Q: The target is a DUF3194 domain-containing protein from Halobacteria, possibly a single domain of it: MPTDDEVVATASEAAEGMIFSRYKRSAVRDLDITVGFEDGILDIDIYLNPPDDADPDPEAVVEEAIQAAESAVDELFADE

The starting antibody Fv, numbered sequentially along each chain, is: VH: QVQLQESGPGLVKPSETLSLTCTVSGFSVSFYNFHWVRQAPGKGLEWLGVILIEGKTYYNTPFTSRLTISVDTSKNQFSLKLSSVTAADTAVYYCARERSGALQHWGQGTLVTVSS VL: EIVLTQSPDFQSVTPKEKVTITCRASQSVDNLLHWYQQKPDQSPKLLIKHASTLESGIPSRFSGSGSGTDFTLTINSLEAEDAATYYCQQSYDFIPTFGQGTKLEIK

Structure prediction before any mutation:
Amino acid sequence: MPTDDEVVATASEAAEGMIFSRYKRSAVRDLDITVGFEDGILDIDIYLNPPDDADPDPEAVVEEAIQAAESAVDELFADE
Amino acid sequence: QVQLQESGPGLVKPSETLSLTCTVSGFSVSFYNFHWVRQAPGKGLEWLGVILIEGKTYYNTPFTSRLTISVDTSKNQFSLKLSSVTAADTAVYYCARERSGALQHWGQGTLVTVSS
Amino acid sequence: EIVLTQSPDFQSVTPKEKVTITCRASQSVDNLLHWYQQKPDQSPKLLIKHASTLESGIPSRFSGSGSGTDFTLTINSLEAEDAATYYCQQSYDFIPTFGQGTKLEIK
Repeated sequence: MPTDDEVVATASEAAEGMIFSRYKRSAVRDLDITVGFEDGILDIDIYLNPPDDADPDPEAVVEEAIQAAESAVDELFADE
Repeated sequence: QVQLQESGPGLVKPSETLSLTCTVSGFSVSFYNFHWVRQAPGKGLEWLGVILIEGKTYYNTPFTSRLTISVDTSKNQFSLKLSSVTAADTAVYYCARERSGALQHWGQGTLVTVSS
Repeated sequence: EIVLTQSPDFQSVTPKEKVTITCRASQSVDNLLHWYQQKPDQSPKLLIKHASTLESGIPSRFSGSGSGTDFTLTINSLEAEDAATYYCQQSYDFIPTFGQGTKLEIK
């Protein structure tokens, strides 16, 4: 069984990884990923201050990051 | 526990293709960026390339015509092929997982010697 | 290409001394500069990320400072096991570069 800390770290790392696969780090001035895991419920909140005229679209990148975090946590529980 | 392990032939003949695999355990290759870095004996670190989460690659300029990095998610592996090798390609080859721009986890390294 | 130039290339040092290594970037890299330690026959080990953040498990005698183009790694009271080669690395672009390395040896 993964610990709560392992779940939170896994989610945060996957979300961050997805964002920085889409944007180089110098282009993103603010990124805050907050992850909670309580009572078996994963809660992910992402604040992204993107580059001007960002490509890809920042809303889509945030959605991809959330999906990546959820998938990574699902794999963590499957790998026990 | 995150682990990376390089594997492949330790000896490669000139003009042939150097082929290495990095096997990853403790996490999925699908959620991270992975780098290859090499070090010639007695020399500094030389960055070779990166494969990003969705498969896009960037290669160090001198290697763009000879280097291919790929991922096999079903085996939780990524790999390096360097074609047309010479003695100058003799080095210890490292795979590494990126976190927040830094290379947080490294394999132990594997020496590849290019010799006739 | 962002070139990172370290100083010095080599330094012979005495235990308990304060040691300073510099890394200068050919253009601003903001705080996206990382430091590694490599002991003989070992893989590099991340020490400092984002100019000044100490990686978990790294002794507090190590610290980093700087931003933009000029960066410093400090070992506040050198220990014998700190004899190694140190590298800086930037992550400003998708293509990182490394400094040429600084070798520290114990007198």

A: None of these binders has been made or tested, so all structures and binding outcomes are predictions.

Q: VL S91, in CDR-L3, only grazes the target's R25. How is S91W expected to bind relative to the starting baseline?

A: Binding is likely much impaired, and the baseline stays. The variant has no reliable pose, so its contacts are unknown. Tryptophan may simply be too bulky here.

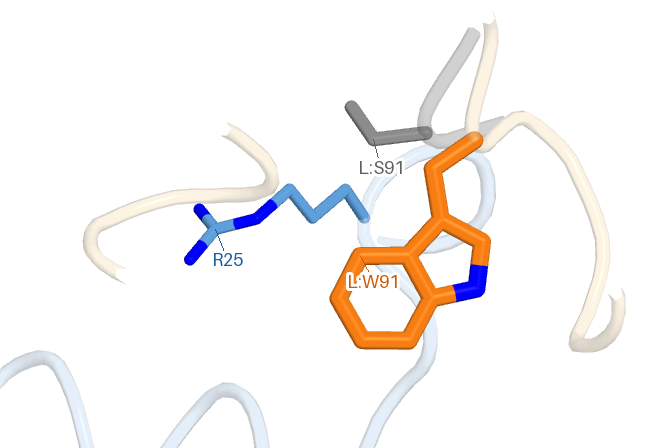
VL S91W is overlaid on the baseline pose near target R25, with the old side chain gray, the new one orange and target residues blue. In every panel, a dashed line is a polar contact in that particular model; the text goes by what most predictions agree on, which may be fewer bonds.

Q: VH Y32, in CDR-H1, rests against the target's E13 and hydrogen-bonds to it. Would you expect Y32R to help engagement?

A: No, it is predicted to hinder it greatly and is dropped. No dependable pose emerges. Although arginine complements glutamate's charge, it probably cannot replace the fit of the tyrosine ring.

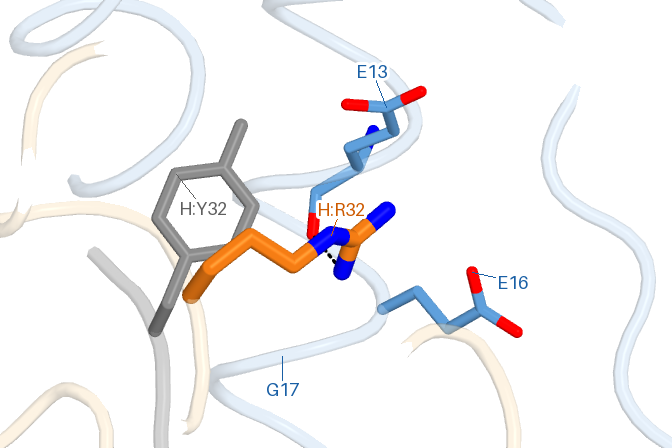
VH Y32R is shown with target E13, E16 and G17.

Q: VL P96, in CDR-L3, has no stable target contact. Does P96L favour or disfavour binding?

A: It strongly favours predicted binding and becomes the baseline. Leucine only brushes the target's R25, and VL D93 loses its salt bridge to target K24. These contacts don't explain the gain, though replacing proline might let the loop settle differently.

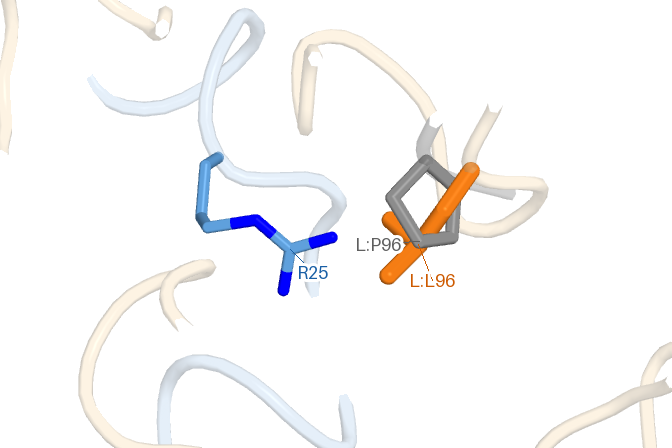
VL P96L is shown with target R25.

Q: VH S30, in CDR-H1, makes no steady contact, while VH R99, in CDR-H3, lies against target E13 and forms salt bridges to E13 and E16. What is expected of S30K with R99L?

A: Binding is likely improved, and both swaps join the baseline. The lysine forms a salt bridge with target E75, while the leucine still touches E13 but gives up both bridges. Either the new charge pair or the nonpolar packing could be responsible.

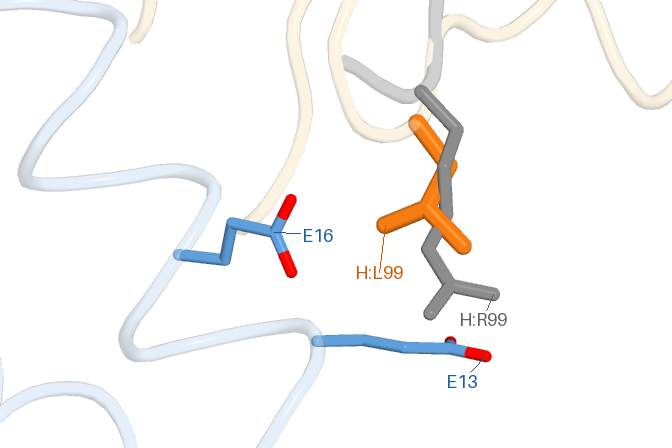
VH R99L is shown with target E13 and E16.

Q: VH I53, in CDR-H2, sits against the target's helical G17, M18 and S21. Should I53N help?

A: No, it is expected to hinder engagement, so isoleucine stays. Asparagine touches target M18 and hydrogen-bonds to S21, R22 and the G17 backbone, while VH Y32 loses its hydrogen bond to target E13. The new bonds may not repay the cost of stripping water from a polar group.

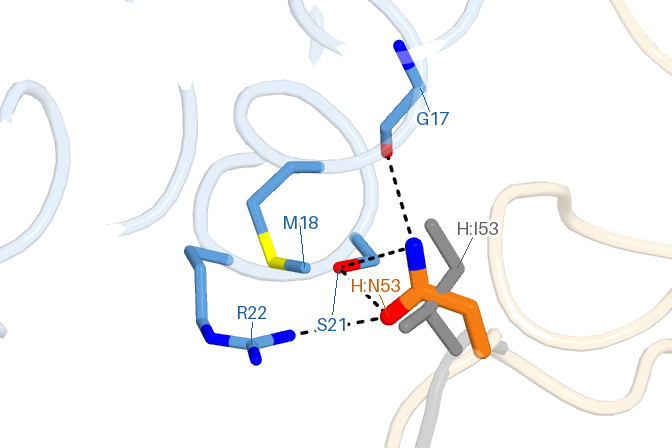
VH I53N is shown with target G17, M18, S21 and R22.

Q: VH Y32 and VH L99 both lean on target E13, the tyrosine also hydrogen-bonding to it. Does Y32N with L99K favour binding?

A: The pair disfavours modelled binding and is set aside. Lysine forms a salt bridge with E13, but asparagine makes no lasting contact. VH I53 loses target S21, and VH E54 trades its bridge to target R22 for contact with M18. Losing the ring may again matter, though neither swap is isolated.

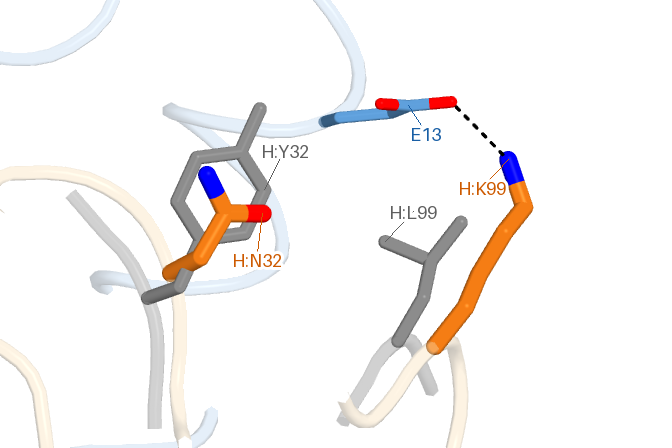
VH Y32N and L99K are shown with target E13.

Q: VL F94, in CDR-L3, lies against Y23 and K24 in a target loop. How should F94D compare with the baseline?

A: It is predicted to bind far worse, so phenylalanine stays. Aspartate touches K24 and forms a salt bridge with it, but loses Y23. An exposed charge pair seems a poor substitute for broad aromatic packing.

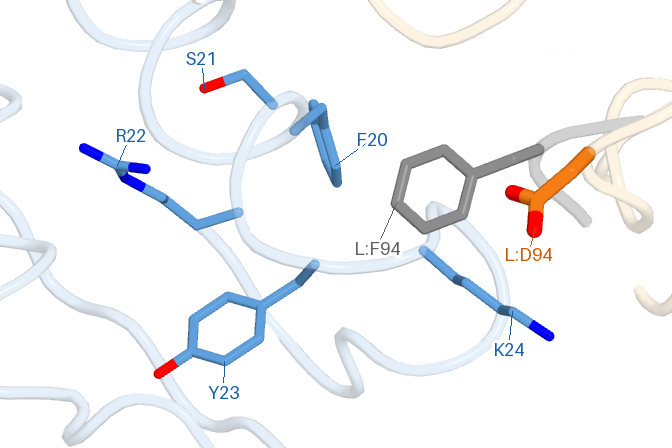
VL F94D is shown with target F20, S21, R22, Y23 and K24.

Q: VH R97, in CDR-H3, forms a salt bridge with target E13. Would R97Y help engagement?

A: No, predicted engagement seems unaffected, and the baseline stands. Tyrosine hydrogen-bonds to E13. Among nearby shifts, VH Y32 loses its hydrogen bond to E13 and VH N33 gains one to the target's G17 backbone. A neutral donor apparently serves about as well as a charge.

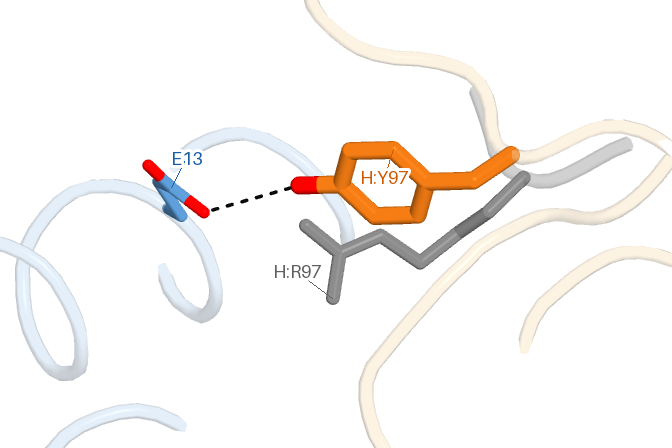
VH R97Y is shown with target E13.

Q: VH S100, in CDR-H3, hydrogen-bonds to target E16, and VL F94 contacts target Y23 and K24. Does S100R with F94V favour or disfavour binding?

A: It heavily disfavours computed binding, and neither swap is kept. Arginine lies along target E16 and F20, forming a salt bridge with E16, while valine merely skims R25. VH L52 loses target S21, and VL Y92 loses a hydrogen bond to target S26. Removing the phenylalanine is a plausible cause, given F94D, but arginine may contribute.

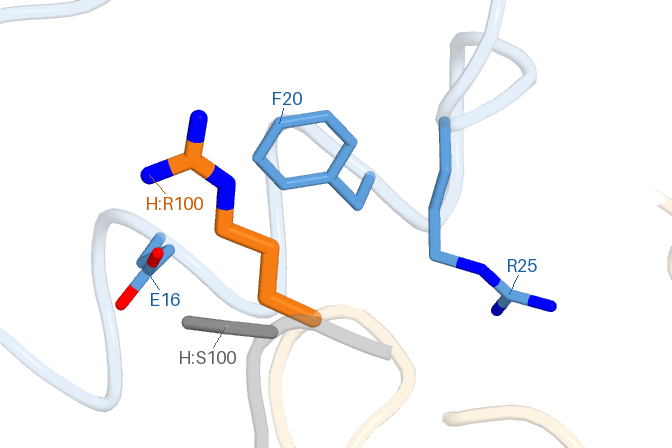
VH S100R is shown with target E16, F20 and R25.

Q: VL L32, in CDR-L1, nestles against target R25 and S26. What is the expected outcome of L32D?

A: Binding is likely much weaker, so leucine remains. Aspartate touches R25 and forms a salt bridge with it, and VL H50 also reaches R25, but the S26 contact goes. Nonpolar shape seems more useful here than matching charge.

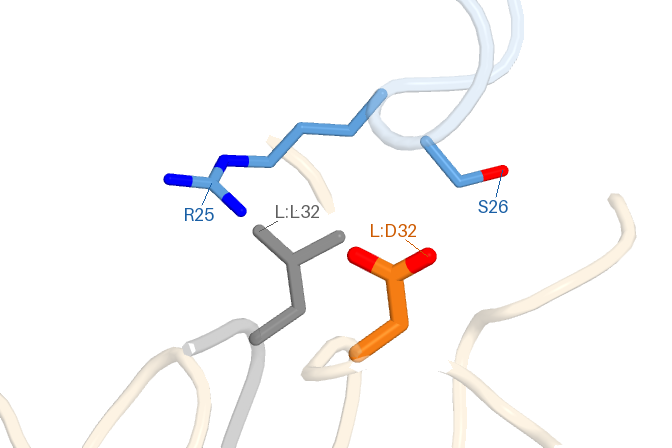
VL L32D is shown with target R25 and S26.

Q: VH L52, in CDR-H2, presses on target S21. Would you expect L52T to help?

A: No, it is predicted to hinder engagement severely and is discarded. Threonine still touches S21, but VH I53 no longer does, while VH E54 gains packing against target R22. The contacts hardly explain so large a loss, though leucine may support the neighbouring loop residues.

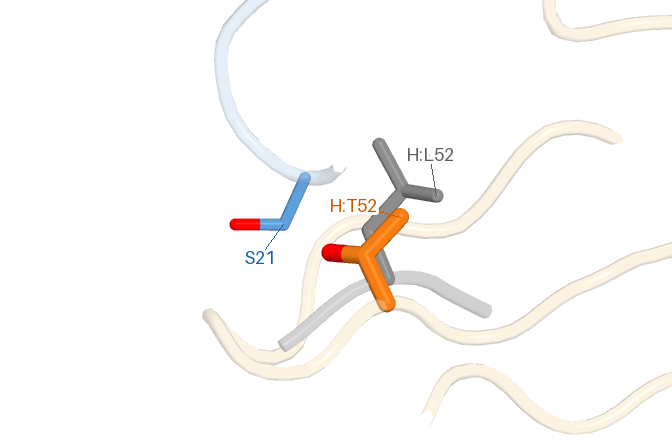
VH L52T is shown with target S21.

Q: VH G101, in CDR-H3, scarcely reaches target R25. Does G101T favour or disfavour binding?

A: It favours predicted binding and enters the baseline. Threonine fits against target F20 and R25, and VH S100 gains a backbone hydrogen bond to target E16. The small branched side chain probably fills space that glycine leaves empty.

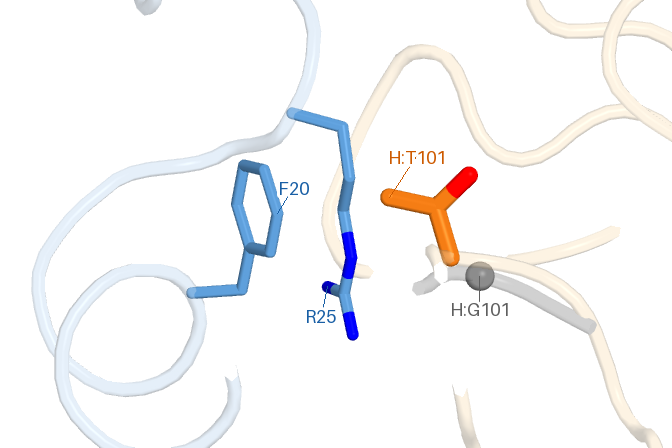
VH G101T is shown with target F20 and R25.

Q: VL S91 grazes target R25, while VL Y92 rests on target S26 and holds it through backbone hydrogen bonds. How should S91Y with Y92D fare against the baseline?

A: Binding is likely greatly impaired, and both are dropped. The new tyrosine finds no stable contact, and aspartate makes only a hydrogen bond to S26. VH T101 loses target F20, VH S100 its backbone bond to target E16, and VL F94 its contact with target K24. Crowding at VL 91, the lost ring at VL 92, or both could be responsible.

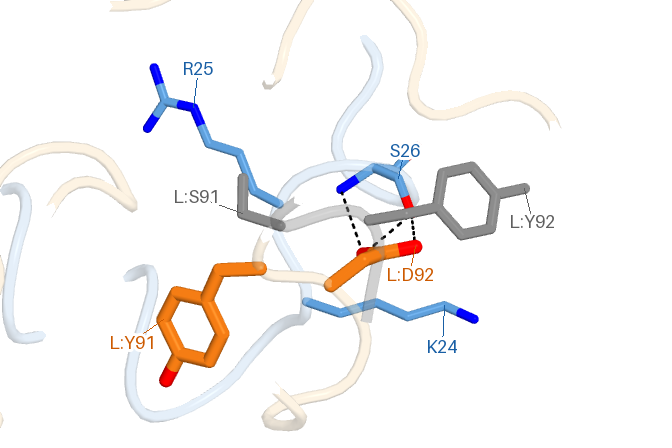
VL S91Y and Y92D are shown with target K24, R25 and S26.

Q: VL D93, in CDR-L3, now only brushes target K24 and R25. Would D93G help engagement?

A: No, modelled engagement is about the same, and aspartate stays. Glycine makes a backbone hydrogen bond to R25, which may offset whatever the lost side chain provides.

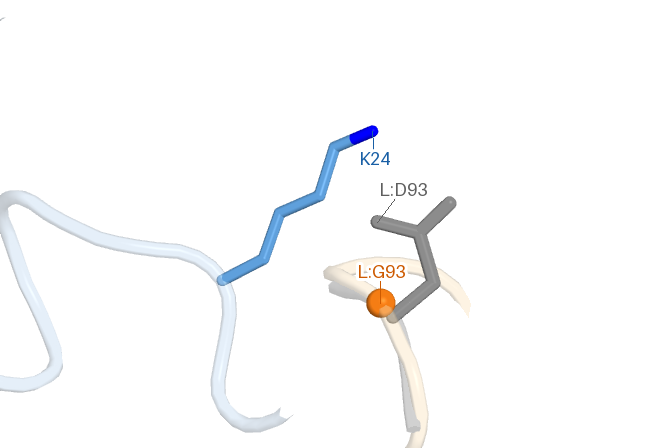
VL D93G is shown with target K24.

Q: VH F31, in CDR-H1, covers the target's helical A14, S71, A72 and E75. VL I95, in CDR-L3, has no steady contact. Does F31Y with I95T favour or disfavour binding?

A: It is predicted to do neither, so the baseline holds. Tyrosine keeps those contacts, adds target A68, and hydrogen-bonds to S71, E75 and the A72 backbone. Threonine makes no lasting contact. The new bonds may merely replace bonds to water, or the swaps may cancel.

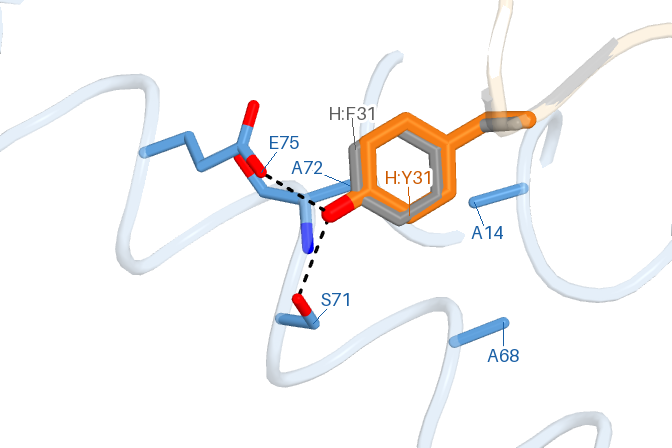
VH F31Y is shown with target A14, A68, S71, A72 and E75.

Q: Back at VL D93, with its faint touch on target K24 and R25, what is expected of D93Q?

A: Binding is likely impaired, and the swap is not kept. Glutamine has no stable target contact. Since glycine is tolerated, lost charge alone is an unlikely cause, and the longer side chain may fit the loop poorly.

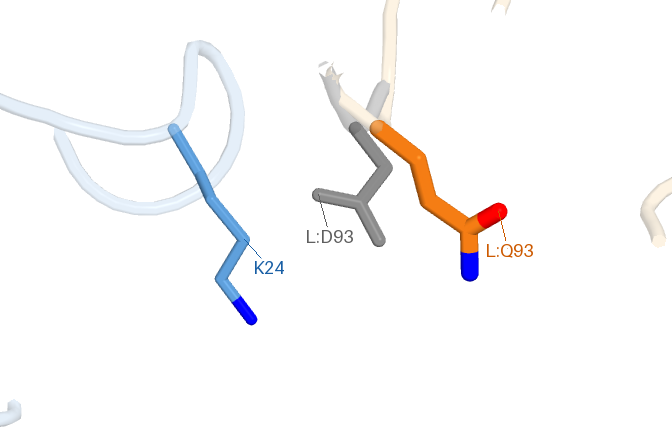
VL D93Q is shown with target K24.

Q: VH K30 forms a salt bridge with target E75, and VL S91 skims target R25. Would K30S with S91D help?

A: No, predicted engagement is essentially unchanged, and the baseline remains. Serine loses the bridge, and aspartate still only grazes R25. Either that bridge matters little or the added negative charge compensates.

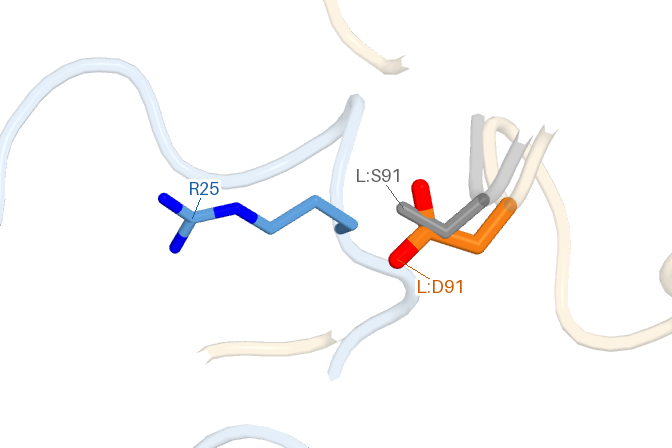
VL S91D is shown with target R25.

Q: Which design comes out best overall?

A: The one carrying VL P96L with VH S30K, R99L and G101T. It has a confidently modelled interface and is predicted to bind far better than the start: VH: QVQLQESGPGLVKPSETLSLTCTVSGFSVKFYNFHWVRQAPGKGLEWLGVILIEGKTYYNTPFTSRLTISVDTSKNQFSLKLSSVTAADTAVYYCARELSTALQHWGQGTLVTVSS VL: EIVLTQSPDFQSVTPKEKVTITCRASQSVDNLLHWYQQKPDQSPKLLIKHASTLESGIPSRFSGSGSGTDFTLTINSLEAEDAATYYCQQSYDFILTFGQGTKLEIK

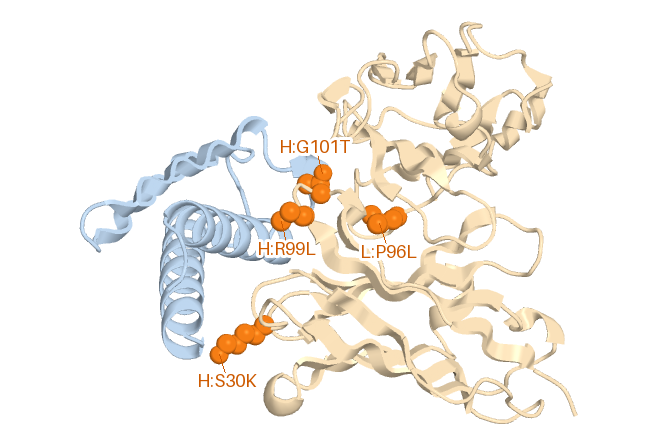
The final complex shows the target in pale blue, the binder in pale orange and the changed side chains as orange spheres.

Q: What does this target want from a binder?

A: The predictions favour well-fitted nonpolar and aromatic side chains. Along the target's helices, that means rings at VH 31 and 32, and aliphatic residues at VH 52 and 53 against target G17, M18 and S21. Around target Y23 to S26, they favour VL L32, Y92 and F94, with leucine at VL 96 and threonine at VH 101.

Polar contacts complete the modelled interface: VH E54 and E98 meet target R22 and R25, VH S100 meets target E16, and either arginine or tyrosine at VH 97 meets target E13. VH K30 and L99 are favoured as a pair, with their separate shares unknown.

The predictions argue against large rings at VL 91, glutamine at VL 93 and, above all, trading established packing for a salt bridge or extra hydrogen bonds.